# Fitting a minibinder to the helical face of POP5

The binder covered a largely helical surface of POP5, a ribonuclease P/MRP protein subunit from fleas (Pulicidae). Aromatic and aliphatic side chains lined this surface, with polar and charged groups around its rim. All structures and effects described here were computed, with designs judged at their modelled interfaces, and none was measured.

Target sequence: MVRFKNRYFVVEINPEYKSSDDSLELKGGSLHNAITDAVQKLHGDFGVAAIRAGLVTKYCNEKTRIAIIRTRHGPHRLVASALPFITKLESKSMTLTTLYTGATLRHCFEHIRRHQRESLNAMFHKMKNITSLKDVEQYQEQFMNVKLLNFN

Starting minibinder, 69 residues: DHYFSKKEEKAYIRAVKRRVRRKGKHYSSKNVKKLITLLTRFIKDVVKHGVSKKEIKEAVDYIIGIIFV

Backbone model:
């Protein structure tokens, strides 16, 4: 049973050609337009009209390539069906992976925090494999605690 | 080269501090200071343990990216 009038998607943007030196700049307008175009192709003008009022990108982080897409509950099914068919953003080849779907931003940020913690953990374990630094996990927790206190 | 010299390490830490202060202008100065202290300690530790410049810069960039959202 759904008790909220909005539905949120947490998506990860995966470029086809990765460059270690380049940060992907994620613009909310670009993602919004790509979703609208995919819905147009899959569901026609009716689909676009159905999603227009409620479709917003609420969060985009170019370094982690994670975004949040808000839709109205109901029309969100049109967006959900279209997301896998997005293959380009700003003329660059990429795919979207839906990490989480939920009714509230709070739950979306909790999922993003868990995902980022796992990403930090993987990064720090790679460093542990190339160094004798044994307290790498303590740094992971300390950085995640700063994020929770200050920047959201 | 592949690893920070002591001079390069000091310069990089200063650059990281400037970047964090700039991005943190609209946030609590107390929490910005906590982040700077933590990043400085982290950089010094990983340099001491032989982590390459590339790995350190990538980690610091990612950490800052997820904190300033």
């Amino acid at each position: 049973m759904v008790r909220f009038k909005n539905r949120y998607f947490v998506v990860e943007i995966n470029p086809e050609y990765k460059s270690s030196d380049d940060s992907l700049e994620l613009k909310g307008g670009s993602l919004h337009n790509a979703i609208t175009d995919a819905v147009q192709k899959l569901h026609g003008d009716f689909g676009v009209a159905a999603i227009r009022a409620g479709l917003v990108t609420k969060y985009c982080n170019e370094k982690t390539r994670i975004a949040i897409i808000r839709t109205r509950h109901g029309p969100h099914r049109l967006v959900a069906s279209a997301l896998p068919f997005i293959t380009k953003l700003e003329s660059k080849s990429m795919t979207l992976t839906t990490l989480y779907t939920g009714a509230t931003l709070r739950h979306c940020f909790e999922h993003i925090r868990r995902h980022q913690r796992e990403s930090l953990n993987a990064m720090f374990h790679k460093m542990k494999n190339i160094t004798s630094l044994k307290d790498v996990e303590q740094y992971q927790e300390q950085f995640m605690n700063v994020k929770l206190l200050n920047f959201n | 080269d592949h690893y920070f010299s002591k001079k390069e390490e000091k310069a990089y830490i200063r650059a990281v501090k400037r970047r964090v202060r700039r991005k943190g202008k609209h946030y609590s100065s107390k929490n910005v200071k906590k982040l700077i202290t933590l990043l400085t300690r982290f950089i010094k530790d990983v340099v001491k343990h032989g982590v390459s410049k590339k790995e350190i810069k990538e980690a610091v960039d990612y950490i800052i990216g997820i904190i300033f959202v």

The binder's second and third helices lay against target residues including Leu120, Met123, Phe124, Tyr139 and Phe143. Each variant was built on and compared with the template, the best design up to that point. Mutated residues always belong to the binder, and the partners they touch belong to the target.

## F42I and I67V

Phe42, in helix 2, rested against Phe124, Met127, Tyr139 and Phe143, while Ile67, in helix 3, touched Phe151. The variant came out behind in the prediction. Ile42 lost Phe124 and Met127, and Val67 shifted to Val146, with a backbone hydrogen bond to Asn150. Isoleucine may have filled the aromatic cluster less well than a ring.

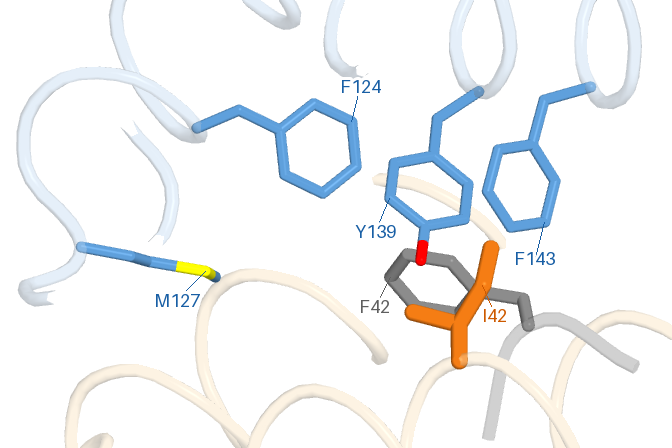
F42I with target Phe124, Met127, Tyr139 and Phe143, showing the old side chain in gray, the new in orange and target residues in blue. Throughout, dashed lines are the polar contacts of just the one model drawn; the text follows the consensus of the predictions, so the two can differ.

## N31Y and F68S

Asn31, in helix 2, hydrogen-bonded to Asn150, and Phe68, in helix 3, leaned on Phe151. Replacing both was predicted to be harmless, though no improvement, and the template stayed. Tyr31 lay against Val146 and Asn150, while Ser68 had no lasting partner. Either the original contacts mattered little or gains offset losses.

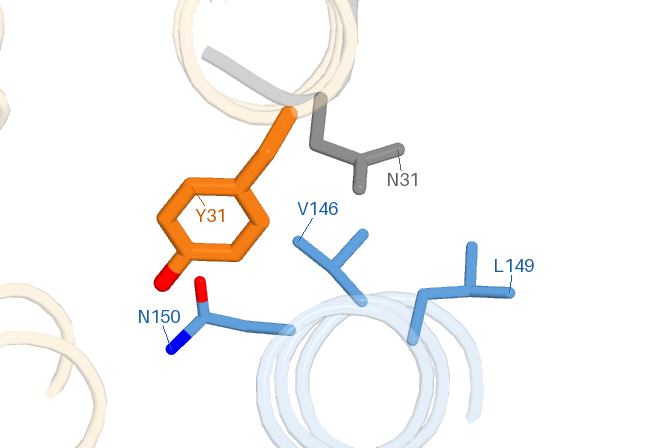
N31Y with target Val146, Leu149 and Asn150.

## L38M, F42L and F68Y

Leu38, in helix 2, touched Tyr139, Gln142 and Phe143, beside Phe42 in the aromatic cluster; Phe68 met Phe151. This variant was a poorer predicted binder. Met38 traded Tyr139 for Val146, Leu42 lost Met127, and Tyr68 made no stable contact. Looser packing around the cluster was a plausible cause.

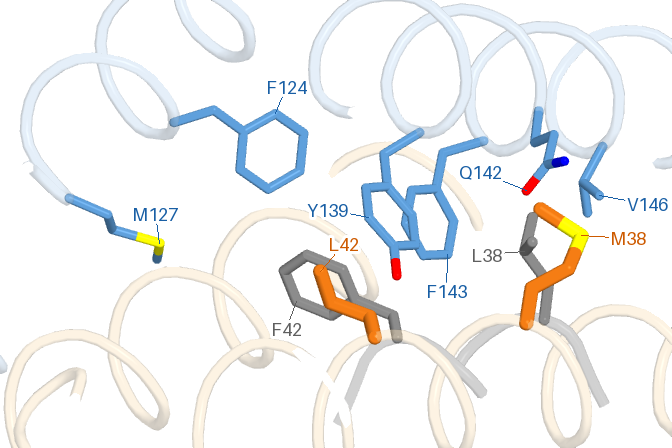
F42L and L38M with target Phe124, Met127, Tyr139 and Phe143.

## K25R and I67V

Lys25, in a loop, had no regular partner, and Ile67 touched Phe151. The pair came out ahead in the prediction and became the template. Arg25 also stayed clear of the target, whereas Val67 settled against Val146 and Leu148. This hinted that the shorter side chain fitted better, although neither mutation was tested alone.

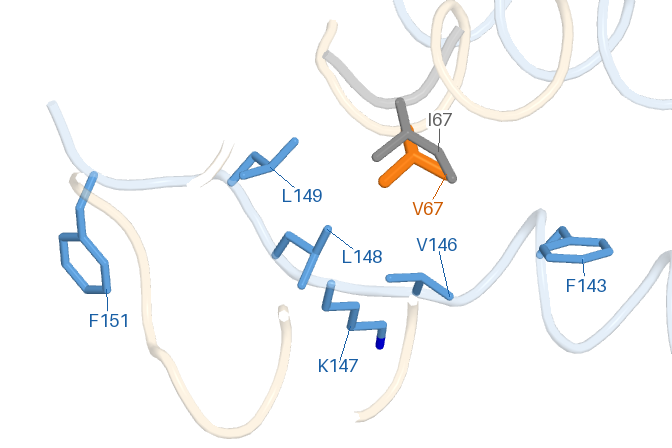
I67V with target Val146, Leu148 and Phe151.

## F42L, A59S and I63L

In this template, Phe42 contacted Phe124, Tyr139 and Phe143. Along helix 3, Ala59 touched Met123, and Ile63 met Leu120, Phe124 and Phe143. The combination was predicted to be harmful. Leu42 and Ser59 kept the same partners, while Leu63 exchanged Leu120 for Met123. Altered shapes, or a hydroxyl in greasy surroundings, may have been responsible.

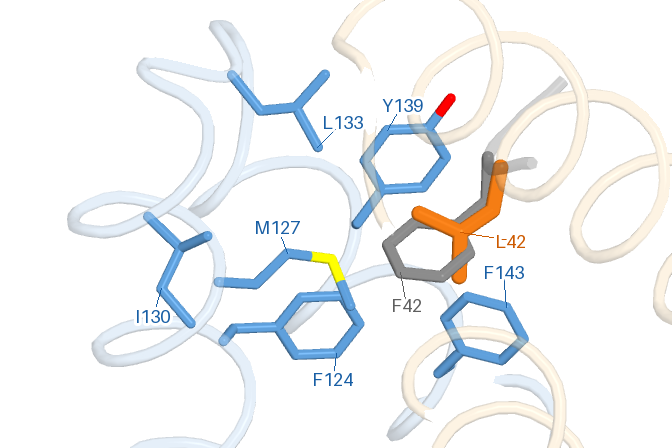
F42L with target Phe124, Tyr139 and Phe143.

## Y27M, R41L and I66S

The loop residue Tyr27 lay against Leu149 and Phe151, Arg41 in helix 2 against Tyr139, and Ile66 in helix 3 against Gln116. The prediction put this variant behind. Met27 only grazed Asn150, Leu41 stayed with Tyr139, and Ser66 hydrogen-bonded to Gln116. New polar contacts apparently did not repay the lost nonpolar packing.

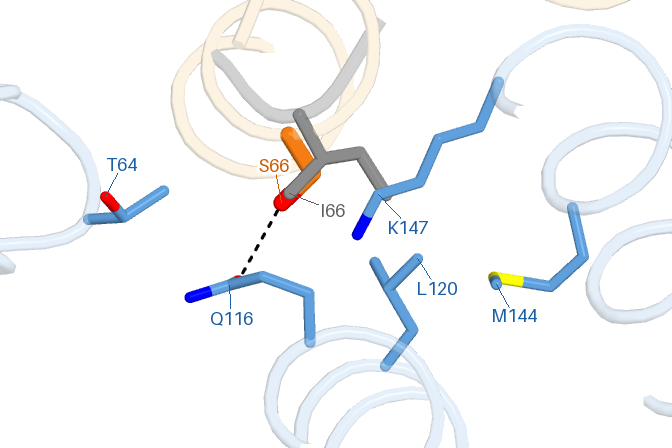
I66S with target Gln116, Leu120 and Met144.

## Y27R, A59E and D61N

Tyr27 touched Leu149 and Phe151, Ala59 touched Met123, and Asp61, in helix 3, brushed target Lys63. A far poorer predicted binder resulted. Arg27 kept only Phe151, and Asn61 remained marginal. Glu59 reached Met123, Phe124 and Met127, but burying a carboxylate among nonpolar groups probably cost more than those contacts returned.

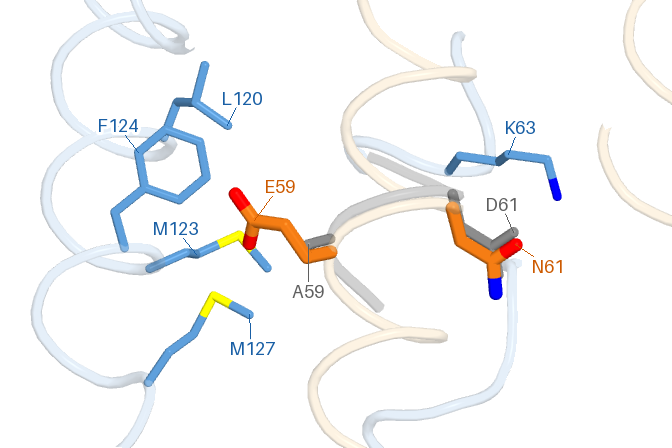
A59E and D61N with target Lys63, Met123, Phe124 and Met127.

## F42I and V69I

Phe42 sat among Phe124, Tyr139 and Phe143, and the terminal Val69 touched target Tyr59. This pair came out far behind in the prediction. Ile42 retained its partners, and Ile69 added Phe109 and Phe151. The contacts did not explain the loss, although Phe42's ring was once again missing.

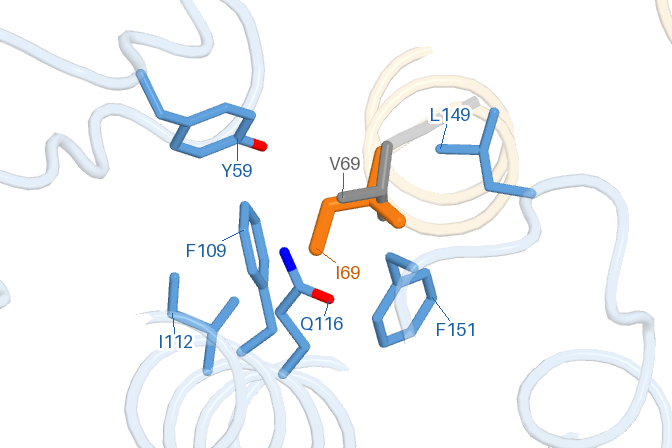
V69I with target Tyr59, Phe109 and Phe151.

## N31Y and V67I

Asn31 now hydrogen-bonded to the Lys147 backbone and touched Leu148, while Val67 contacted Val146 and Leu148. These mutations were predicted to be harmful. Tyr31 had no consistent partner, and Ile67 lost Leu148. Since N31Y had been tolerated in another pairing, the result offered some support for valine at position 67.

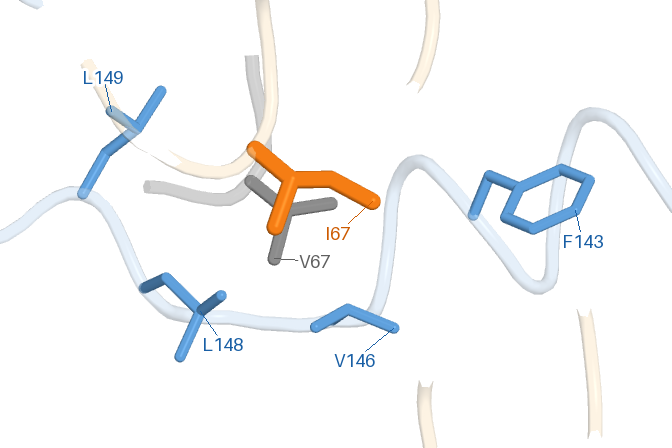
V67I with target Val146 and Leu148.

## L39S and V46I

In helix 2, Leu39 rested on Phe143 and Val46 skimmed Ile130. The variant drew level in the prediction and was not carried forward. Ser39 only just reached Phe143, and Ile46 brushed Leu133. Both positions seemed to contribute little.

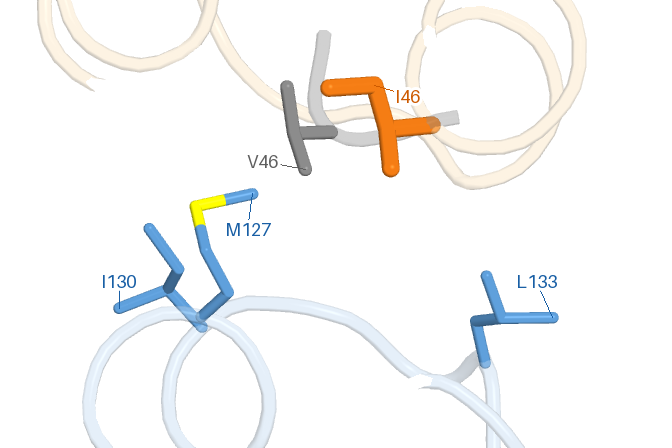
V46I with target Met127, Ile130 and Leu133.

## R19Q, A59I and V69Q

Arg19, in helix 1, sat near the similarly charged target Lys63. Ala59 touched only Met123, and Val69 only target Tyr59. The variant was a better predicted binder and became the template. Gln19 hydrogen-bonded to Lys63, Ile59 spanned Leu120, Met123, Phe124 and Met127, and Gln69 added Phe151. Relief of repulsion and a better-filled hydrophobic patch could both have helped, but their shares were not separable.

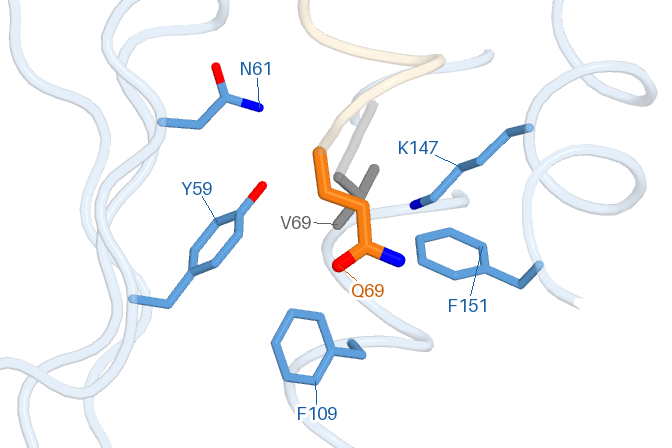
V69Q with target Tyr59 and Phe151.

## N31I and Y62W

Asn31 lightly touched Asn150 and Asn152, while Tyr62, in helix 3, lay across Thr64, Ser119, Leu120 and Met123. The variant fell behind in the prediction. Ile31 only grazed Val146 and Lys147, and Trp62 lost Leu120. The broader indole may have seated less well against the target helix.

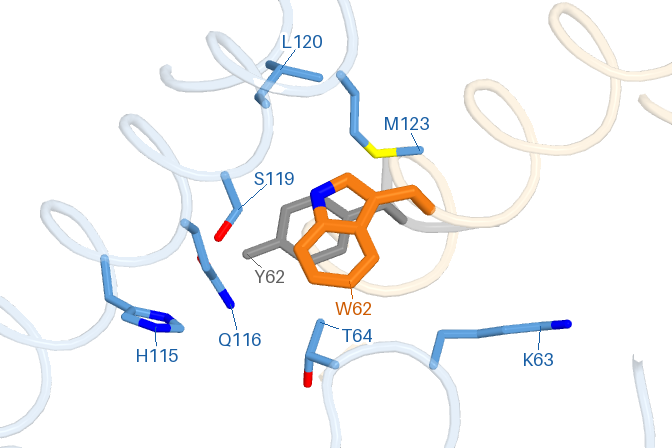
Y62W with target Thr64, Ser119, Leu120 and Met123.

## I59F, I63M and Q69F

Ile59 covered the patch from Leu120 to Met127, Ile63 touched Leu120 and Phe143, and Gln69 met target Tyr59 and Phe151. The set was predicted to be very harmful. Phe59 added Phe143, Met63 kept its partners, and Phe69 added Phe109 and Ile112. However, the binder's Phe42 lost Phe124, suggesting that the extra bulk disturbed neighboring packing.

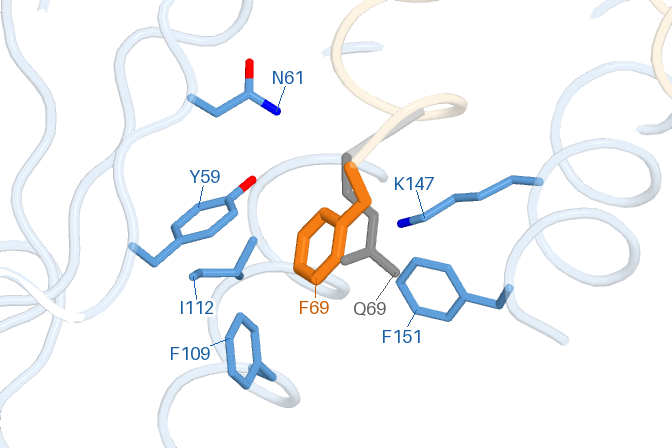
Q69F with target Tyr59, Phe109, Ile112 and Phe151.

## Y62H and I63R

Tyr62 and Ile63 both touched Leu120, with the former also reaching Met123 and the latter Phe143. This variant was a much poorer predicted binder, and it shifted on the target. His62 contacted only Thr64 and Gln116, while Arg63 hydrogen-bonded to the backbone of Phe143 and Met144. Neither covered Leu120, and polar groups probably suited this hydrophobic center badly.

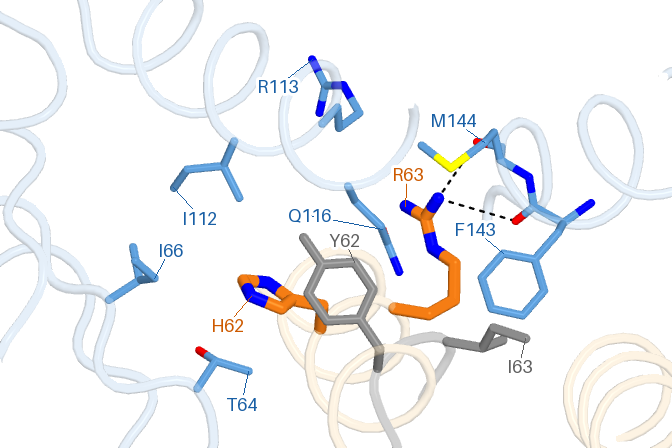
Y62H and I63R with target Thr64, Gln116, Phe143 and Met144.

## S28Y, L39V and D45L

The loop residue Ser28 skimmed Asn152, and Leu39 touched Phe143. Asp45, in helix 2, hydrogen-bonded to Tyr139 but lay near the negative Asp135. The mutations were predicted to be neutral, leaving the template unchanged. Tyr28 found no firm partner, Val39 kept Phe143, and Leu45 rested against Tyr139. Losing the repulsion may have balanced losing the hydrogen bond.

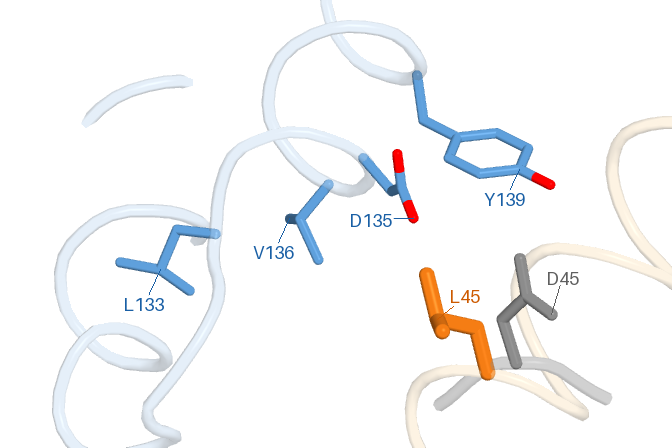
D45L with target Asp135 and Tyr139.

## N31V, H49K and I59V

Asn31 brushed Asn150 and Asn152, His49 in helix 2 brushed Asn129, and Ile59 filled its hydrophobic patch. The prediction showed essentially no change, so the template stood. Val31 touched Asn150, and Lys49 formed a salt bridge with Asp135 and a backbone hydrogen bond to Asn129. Val59 lost only Leu120, so valine either sufficed or was compensated by the other mutations.

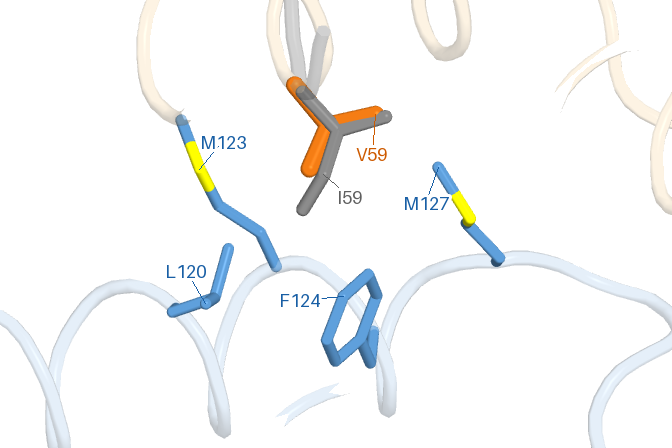
I59V with target Leu120, Met123, Phe124 and Met127.

## I59A, G65S and I66L

Ile59 spanned Leu120, Met123, Phe124 and Met127. Further along helix 3, the Gly65 backbone hydrogen-bonded to target Asn61, and Ile66 touched Gln116, Met144 and Lys147. The variant came out far behind in the prediction. Ala59 lost Leu120 and Phe124, Ser65 kept the hydrogen bond and touched target Lys63, and Leu66 traded Met144 for Leu120. An underfilled patch at position 59 was a likely contributor.

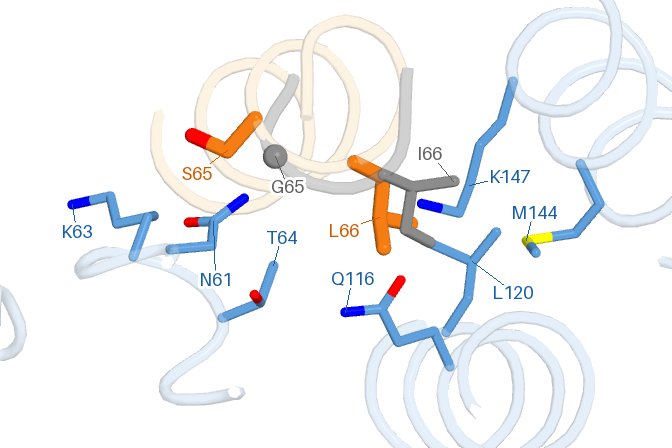
I66L and G65S with target Asn61, Lys63, Gln116, Leu120 and Met144.

## What the POP5 surface favored

The best design carried R19Q, K25R, A59I, I67V and V69Q. It was a far better predicted binder than the start, with a confidently modelled interface.

Final sequence: DHYFSKKEEKAYIRAVKRQVRRKGRHYSSKNVKKLITLLTRFIKDVVKHGVSKKEIKEIVDYIIGIVFQ

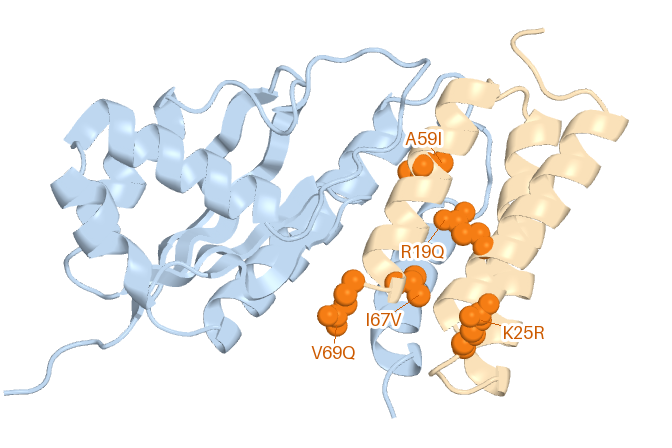
The final complex, with the target in pale blue, the binder in pale orange and side chains that differ from the start as orange spheres.

Because mutations were always combined, preferences at individual positions remained inferences. The predictions favored a closely fitted hydrophobic center. On the binder, this meant Phe42 and Leu38 against the target's Tyr139 and Phe143, a medium-sized branched aliphatic residue at position 59 over Met123, Phe124 and Met127, and Tyr62 and Ile63 over Leu120.

Toward the edges, they favored the binder's Tyr27 near Phe151, Gly65 and Ile66 in helix 3, a compact Val67 against Val146, and a polar Gln69 beside target Tyr59. Neutral Gln19 appeared to suit target Lys63 better than a positive charge did. Binder positions 39, 45, 46 and 49 tolerated change.

The predictions argued against removing the ring at position 42, putting charge at 59 or 63, and adding nonpolar bulk at 59, 62 or 69 beyond that of the best design. Extra contacts alone were a poor guide, since several of the worst predicted binders gained them.